How does a protein grip a surface that mixes water-shy rings with charged side chains and backbone groups seeking hydrogen bonds? That is the problem posed by this largely strand-built site on a (S)-ureidoglycine aminohydrolase cupin domain-containing protein from Candidatus Methylacidithermus pantelleriae. All structures and outcomes here come from computation, with no experiment behind them.

Target sequence: MYLRPREREKALKREVHLGFFFPPKEKSRYGIPMSKGVAMKIQVQSHPPKEKLEALQVDQWPIWTKEPSRFPWHYDSSETCYILEGEALVTPLGANESVRIREGDLVHFPAGLSCHWEVVRPIRKRYRLGASPAQEP

Starting nanobody: QVQLVESGGGLVQAGGSLRLSCVVSGSDLSLYVAGWYRQAPGKQRELVAAISRRGTPSYVDSVKGRFTISKDNAKKTVYLQMNSLKPEDTADYFCNLVGGYGDGGNVWGQGTQVTVSS

Co-folded model of the target and the binder:
Amino acid sequence: MYLRPREREKALKREVHLGFFFPPKEKSRYGIPMSKGVAMKIQVQSHPPKEKLEALQVDQWPIWTKEPSRFPWHYDSSETCYILEGEALVTPLGANESVRIREGDLVHFPAGLSCHWEVVRPIRKRYRLGASPAQEP
Amino acid sequence: QVQLVESGGGLVQAGGSLRLSCVVSGSDLSLYVAGWYRQAPGKQRELVAAISRRGTPSYVDSVKGRFTISKDNAKKTVYLQMNSLKPEDTADYFCNLVGGYGDGGNVWGQGTQVTVSS
């Protein structure tokens, strides 16, 4: 995750390396005011096992499509989606880098996230609102 | 058909203020995330500020503390109050609406020019 000021950003990068094995409770060292840390991060799992998709019942989720375009979005509730086709760049507001999502990605957008979407290839995705990914990211 | 008409642009000295308005017709503003973008000559159109369907504002870093996005659903109008203007804010400013799921569309206005003289 990318942010300001330089000192906090350096600390966050170091903590992400270590914190992965020992997830912190609440006091994120990220500069973003979460709720904090991992909870505000867009999480991407590329090519999840089919068993995971079946357990989540992805094939029952509604479909959304979007032509190449750019637009802002805010997640009042979280969203989990599975990208069937296409490619987009999603940039949390205040962040320096975009998160690329594309065909085969299972993606989680946390509640409270404000971001900018750029659809670069027409998107078709299955989506579910409200719930976090089950027991795992 | 949803239509957006921007107004309020003009010429202003650095340090000055302007208020942009975007009037929405043909739909209920409350169904959309609204945004203001800007485009300077030779540059890509970039997001400046957005306001969620529930009224939560968000801003890019370069305008935080200087610009305020707001809306009035009853008047079907989105606003951008721009204070402490700088020459680098010079651009064509575009209103944008994007609908939620089952809606459609990414709708743009025609733009209103803001020129900030140094």

Numbering is sequential along each chain and follows no antibody scheme. Each round makes swaps in the nanobody's binding loops (CDRs) and compares the result with the current lead, initially the starting design.

Problem: What happens when CDR2 changes Ala50 to Pro and Ser58 to Asn?

Solution: The modelled interface deteriorates sharply, and no reliable pose emerges. Ala50 rests on target Pro72, while Ser58 grazes target Leu93 and Ser114. Proline may distort the supporting backbone, but the two effects cannot be separated.

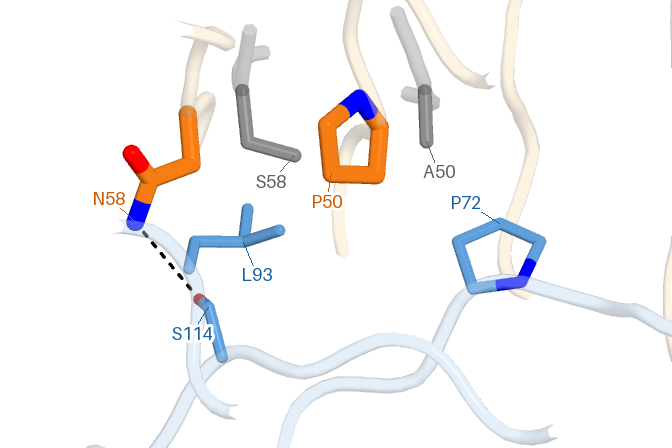
Ser58 to Asn and Ala50 to Pro near target Pro72, Leu93 and Ser114, with old side chains gray, new ones orange and target residues blue. Here and below, any dashes link polar atoms that lie close in one sampled model; a bond that most other predictions lack is treated as absent in the text.

Problem: How do Thr56 to Ile in CDR2 and Gly104 to Ser in CDR3 fare?

Solution: The pair is predicted to be advantageous and becomes the current lead. Isoleucine keeps threonine's contact with target His74, offering the ring a greasier surface. Position 104, previously unengaged, gains a backbone hydrogen bond to target Lys66, and nanobody Arg54 forms a salt bridge with target Asp76. Any of these could contribute.

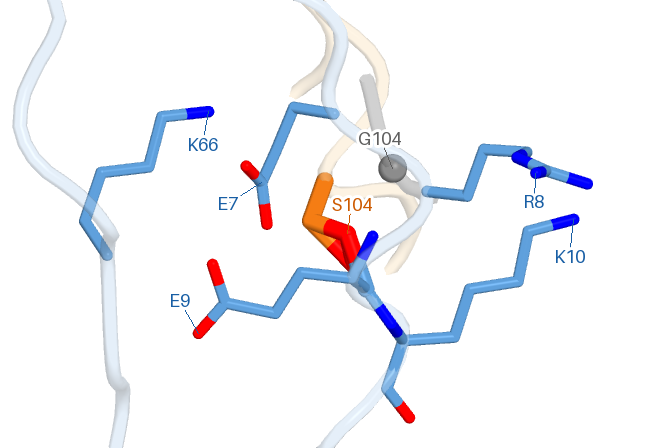
Gly104 to Ser near target Lys66, with the old binder laid onto the new pose.

Problem: What follows from Asp28 to Thr in CDR1 with Gly102 to Asp in CDR3?

Solution: The modelled interaction gets stronger, and both swaps join the current lead. Neither position steadily touches the target before or after, and nanobody Tyr101 loses its contact with target Leu129, so the contacts leave this gain unexplained.

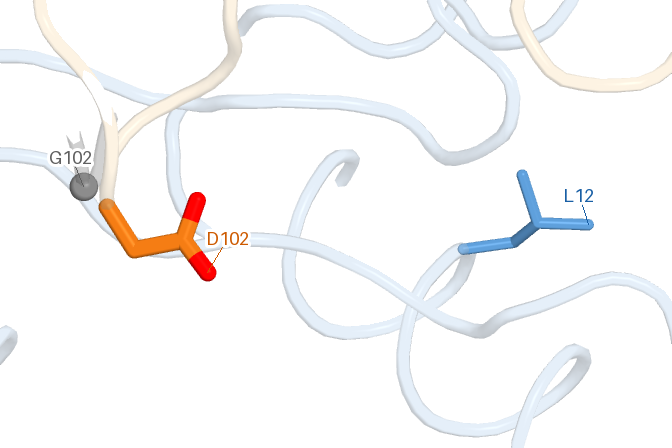
Gly102 to Asp with target Leu12.

Problem: What do Gly100 to Asp and Tyr101 to Ser do in CDR3?

Solution: They are predicted to be damaging and are dropped. Tyrosine lies against target Trp64 and Tyr127 and hydrogen-bonds to target Glu79 and Lys125; serine merely brushes target Leu3. In a shifted pose, Asp100 meets target Arg6 and Trp73 and makes a backbone hydrogen bond to target Trp64, apparently too little compensation.

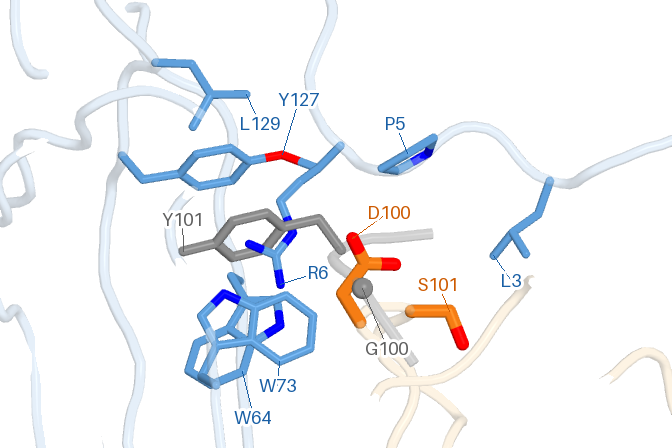
Tyr101 to Ser and Gly100 to Asp among target Leu3, Arg6, Trp64, Trp73 and Tyr127.

Problem: How does the nanobody respond to Val33 to Phe in CDR1 and Tyr101 to Ile?

Solution: The modelled interaction gets much weaker, with no dependable placement. Val33 sits against target Pro72 and Trp73, where phenylalanine may be too bulky. Isoleucine also lacks the hydroxyl that lets Tyr101 bond to target Glu79 and Lys125.

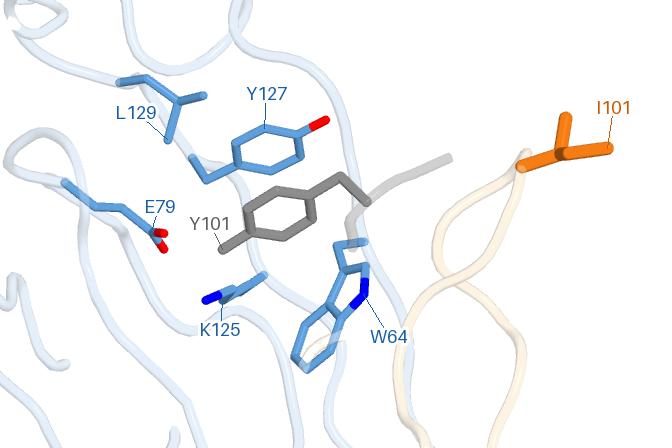
Tyr101 to Ile, laid onto the earlier pose, near target Trp64, Glu79, Lys125 and Tyr127.

Problem: What comes of Val33 to Tyr, Ser58 to Trp and, in CDR3, Val98 to Leu?

Solution: This round is predicted to be severely damaging, and the pose becomes uncertain. All three side chains grow. The two valines already lie against the target's Phe71, Pro72 and Trp73 stretch, so crowding is plausible.

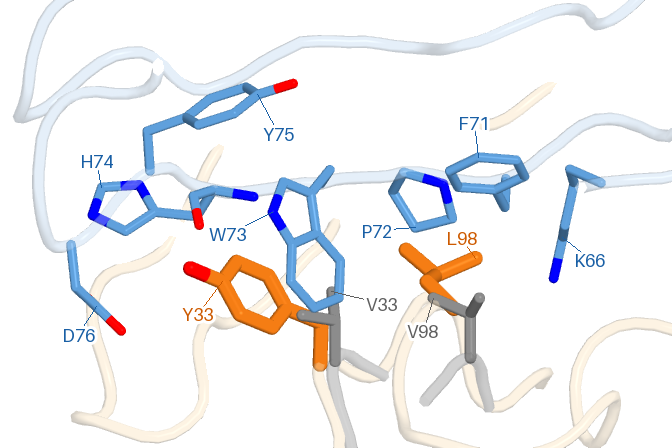
Val33 to Tyr and Val98 to Leu, laid onto the earlier pose, beside target Phe71, Pro72 and Trp73.

Problem: What is the effect of Gly35 to Pro in CDR1 with Arg54 to Tyr and Ile56 to Lys in CDR2?

Solution: The modelled interface deteriorates badly, leaving no trustworthy pose. Tyrosine cannot keep the salt bridge to target Asp76, and lysine puts charge where isoleucine meets target His74. Proline may also strain the backbone at position 35, which skims target Pro72.

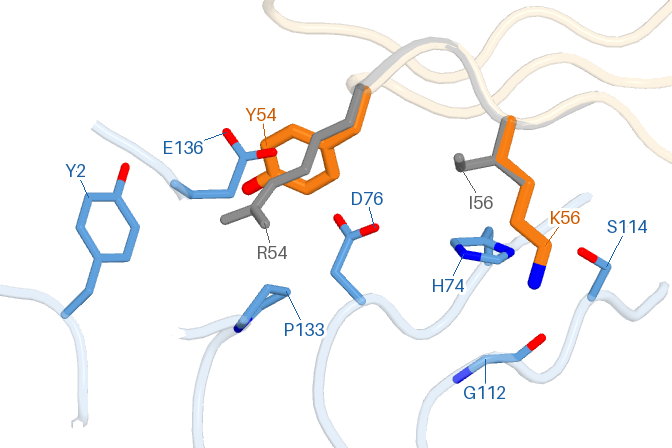
Arg54 to Tyr and Ile56 to Lys, laid onto the earlier pose, near target His74 and Asp76.

Problem: What if CDR2 takes Ser52 to Arg, Ser58 to Phe and Tyr59 to Gln?

Solution: A far weaker modelled interaction results, without a credible pose. Ser52 lies against target His74, and the other two lightly touch target Leu93. Replacing both small serines with large residues may hold the surfaces apart.

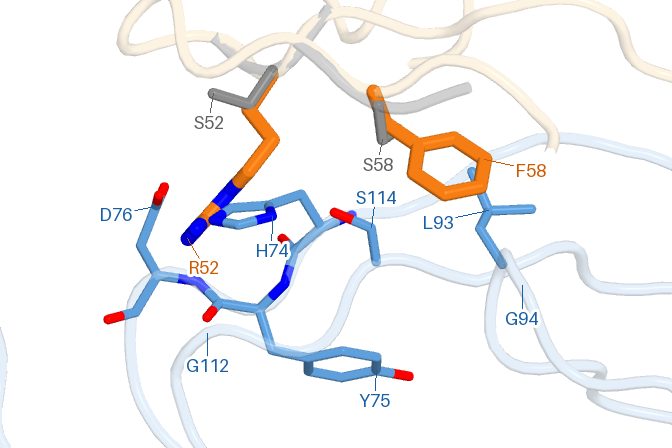
Ser52 to Arg and Ser58 to Phe, laid onto the earlier pose, near target His74, Leu93 and Ser114.

Problem: Where do Tyr59 to Glu and Tyr101 to Arg take the design?

Solution: The swaps are predicted to be highly damaging. The pose moves, and neither charged newcomer finds a steady partner. Tyr101's packing and hydrogen bonds vanish, as do Tyr59's light contacts and the bond from nanobody Ser104 to target Lys66.

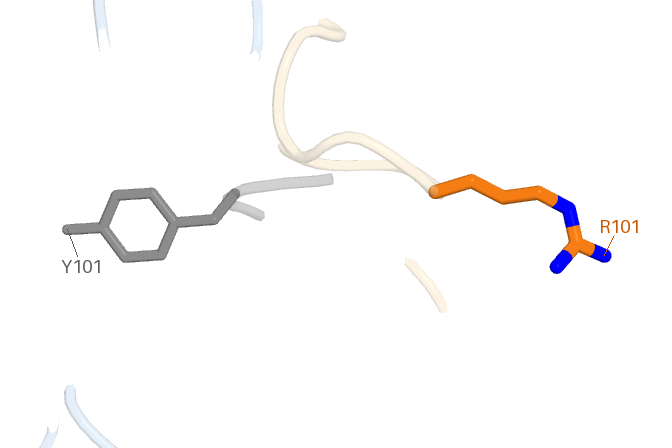
Tyr101 to Arg, with the old binder laid onto the new pose and no target residue close enough to draw.

Problem: How does CDR3 fare with Val98 to Gly, Gly100 to Asp and Tyr101 to Ser?

Solution: The modelled interface improves, and this becomes the current lead. Only Val98 to Gly distinguishes it from the fourth round, so that swap makes the difference in this setting. Glycine gives up valine's close packing against target Phe71 and Trp73, perhaps letting the nanobody reseat.

In the shifted pose, Ser101 trades tyrosine's contacts for a backbone hydrogen bond to target Lys66, while Asp100 only grazes the target. Nanobody Val33 reaches target His74, Ser58 hydrogen-bonds to target Ser114, and Val60 meets target Leu93. Nanobody Ala50 and Ile56 lose their packing.

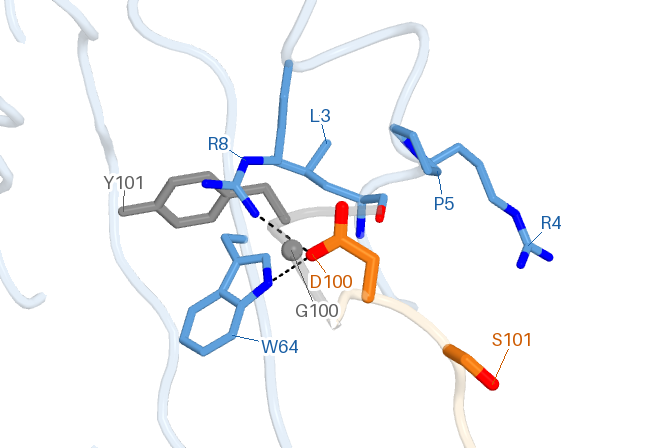
Tyr101 to Ser and Gly100 to Asp near target Leu3 and Trp64, with the old binder laid onto the new pose.

Problem: What results from Val33 to Ile with Gly105 to Asp in CDR3?

Solution: The modelled interaction weakens greatly, and no pose is convincing. Isoleucine adds bulk against target Pro72, Trp73 and His74. Gly105 pairs backbone to backbone with target Arg70, a geometry that may need glycine's flexibility.

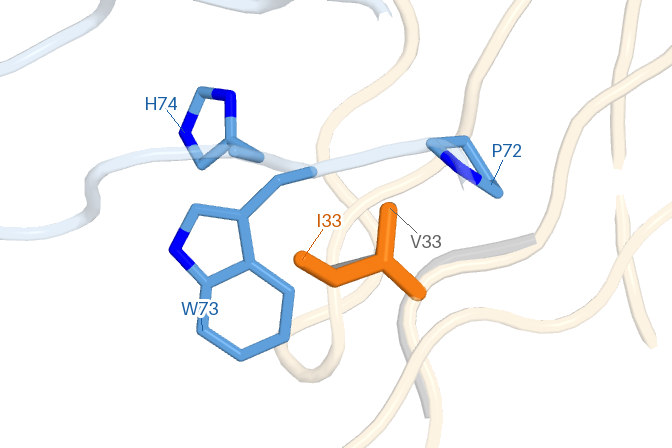
Val33 to Ile, laid onto the earlier pose, beside target Pro72, Trp73 and His74.

Problem: What do Arg54 to Thr and, in CDR3, Asn96 to Thr bring?

Solution: They are predicted to be tolerated, and the current lead stays. Position 54 only skims target Asp76 either way. Thr96 still touches target Pro72 but loses asparagine's hydrogen bond to the target Arg70 backbone. A new bond from nanobody Asp100 to the target Leu3 backbone may offset this.

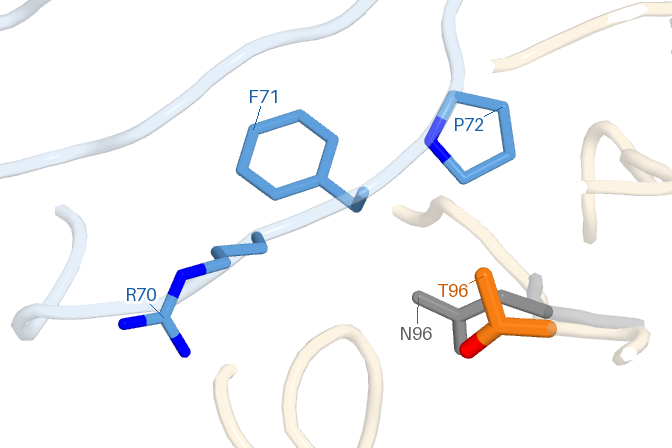
Asn96 to Thr beside target Arg70, Phe71 and Pro72.

Problem: How do Val33 to Ser, Ser52 to Lys and Tyr59 to Met play out?

Solution: The modelled interface deteriorates steeply, with no reliable pose. Serine offers the target's rings less nonpolar surface than valine, while lysine brings length and charge to a small residue's place against target His74. Tyr59 has little contact to lose.

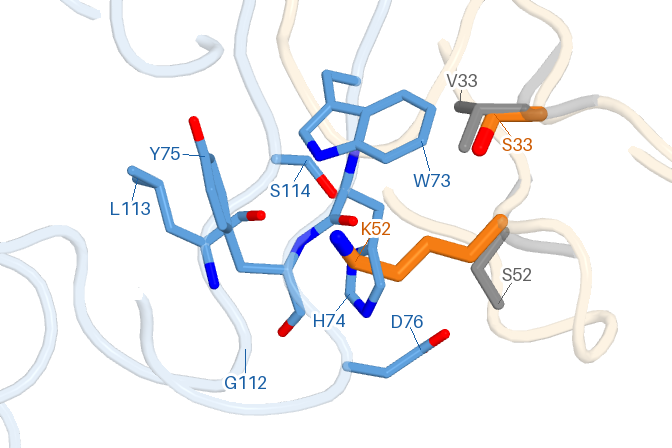
Val33 to Ser and Ser52 to Lys, laid onto the earlier pose, near target Trp73 and His74.

Problem: What about Arg54 to Tyr, Tyr59 to Asn and Asp102 to Ile?

Solution: The modelled interaction is about unchanged, so none is kept. Tyr54 lies more fully against target Asp76, position 59 still grazes target Leu93, and position 102 stays unengaged. Nanobody Gly99 and Ser104 gain hydrogen bonds to target Lys66, without net benefit.

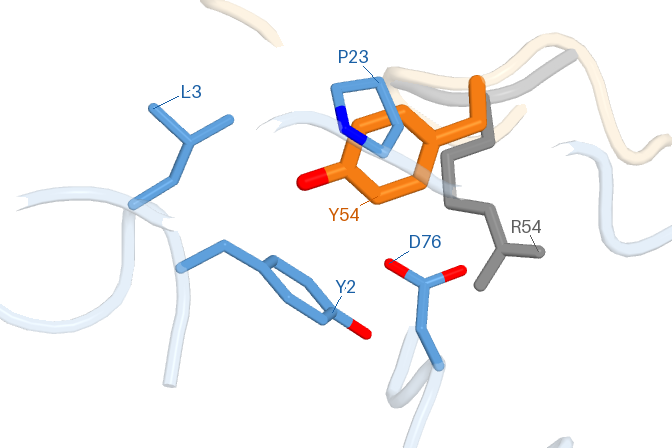
Arg54 to Tyr near target Asp76, with the old binder laid onto the new pose.

Problem: What follows Arg54 to His, Ser58 to Tyr and, in CDR3, Gly99 to Ile?

Solution: The trio is predicted to be very damaging, and placement becomes uncertain. Position 54 has accepted other residues, so suspicion falls on losing Ser58's hydrogen bond to target Ser114, or on adding bulk where Gly99 skirts target Lys66 and Trp73.

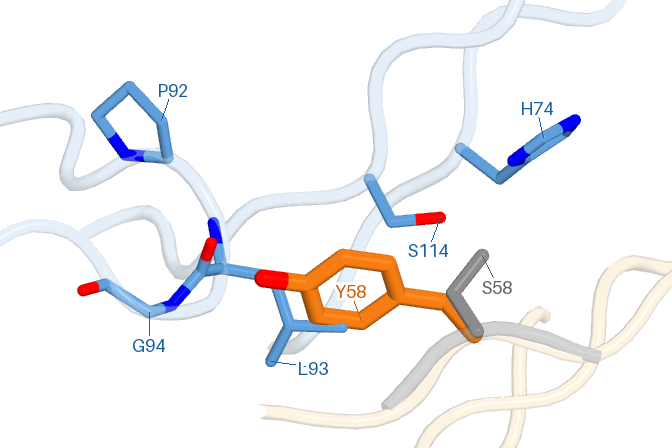
Ser58 to Tyr, laid onto the earlier pose, near target Leu93 and Ser114.

Problem: How does Val33 to Leu with Asn106 to Lys in CDR3 compare?

Solution: The modelled interaction gets weaker. Leucine keeps valine's partners, but lysine loses asparagine's hydrogen bond to the target Pro68 backbone and its packing against target Ser69. Nanobody Arg53 and Asn96 lose packing too, which new contacts from Ser104 and Trp108 apparently cannot repay.

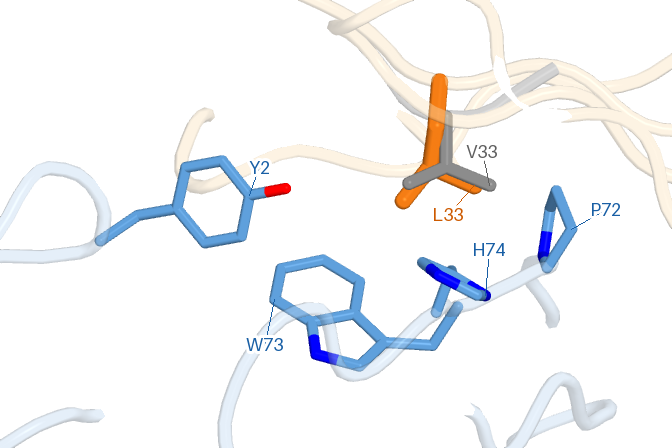
Val33 to Leu beside target Pro72, Trp73 and His74.

Problem: What happens with Arg53 to Lys and Tyr59 to Thr in CDR2?

Solution: Both together are predicted to be tolerated, leaving the current lead in place. Lysine, also long and positive, lies against target Trp73 as arginine does, and threonine keeps the faint touch on target Leu93.

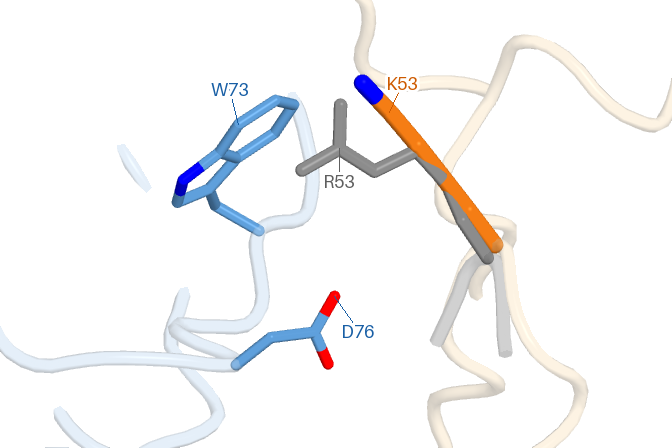
Arg53 to Lys near target Trp73 and Asp76.

Problem: What is the outcome of Val33 to Gln, Arg53 to Met and Ser104 to Tyr?

Solution: The modelled interface deteriorates markedly. Gln33 hydrogen-bonds to the target His74 backbone but gives up target Pro72. Uncharged Met53 loses target Trp73, suggesting that this ring favors a cation. Tyr104 gains contacts with target Lys66 and Phe71, seemingly too little to compensate.

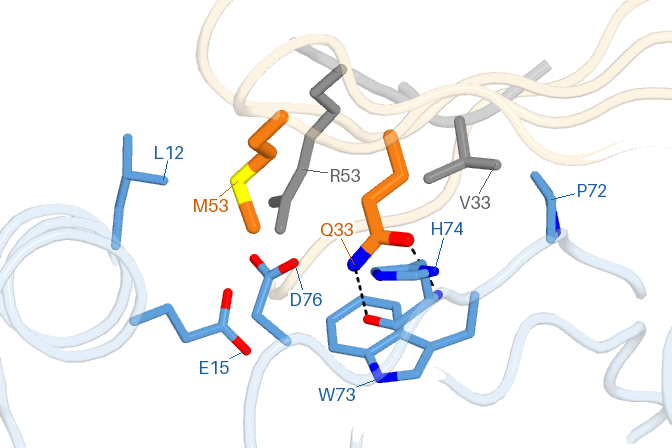
Val33 to Gln and Arg53 to Met near target Pro72, Trp73 and His74.

The best design overall comes from the tenth round, with a confident modelled interface far better than the start's. It carries Asp28 to Thr, Thr56 to Ile, Val98 to Gly, Gly100 to Asp, Tyr101 to Ser, Gly102 to Asp and Gly104 to Ser.

Final nanobody: QVQLVESGGGLVQAGGSLRLSCVVSGSTLSLYVAGWYRQAPGKQRELVAAISRRGIPSYVDSVKGRFTISKDNAKKTVYLQMNSLKPEDTADYFCNLGGDSDDSGNVWGQGTQVTVSS

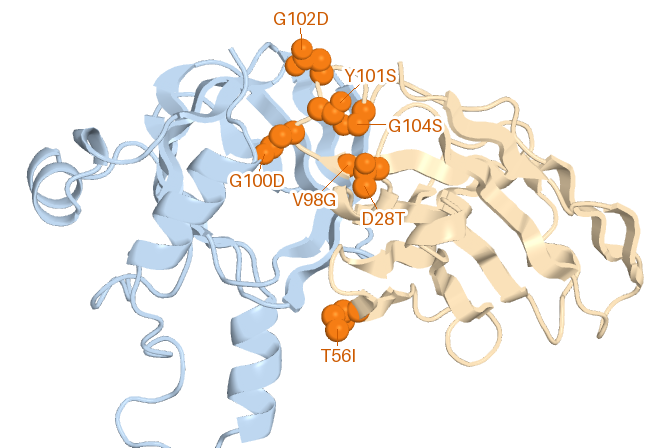
The final complex, target pale blue and binder pale orange, with side chains that differ from the start as orange spheres.

The predictions favor compact side chains around the target's Pro72, Trp73 and His74: valine at nanobody position 33, serine at 52, and glycine at 98 when Asp100 and Ser101 accompany it. A long cation at 53 suits target Trp73. Framework Tyr37 and Leu47 cover target Pro72 and His116, framework Val60 covers target Leu93, and Ser58 hydrogen-bonds to target Ser114. In CDR3, Asn96, Gly105 and Asn106 bond to the target backbone at Arg70 and Pro68, while the backbone of Ser101 engages target Lys66. Nanobody positions 54, 59 and 102 appear permissive.

The predictions disfavor replacing Val33, enlarging Ser52, Ser58, Gly99 or Gly105, losing Asn106, and placing proline at 35 or 50, although each of these was tried only alongside other swaps.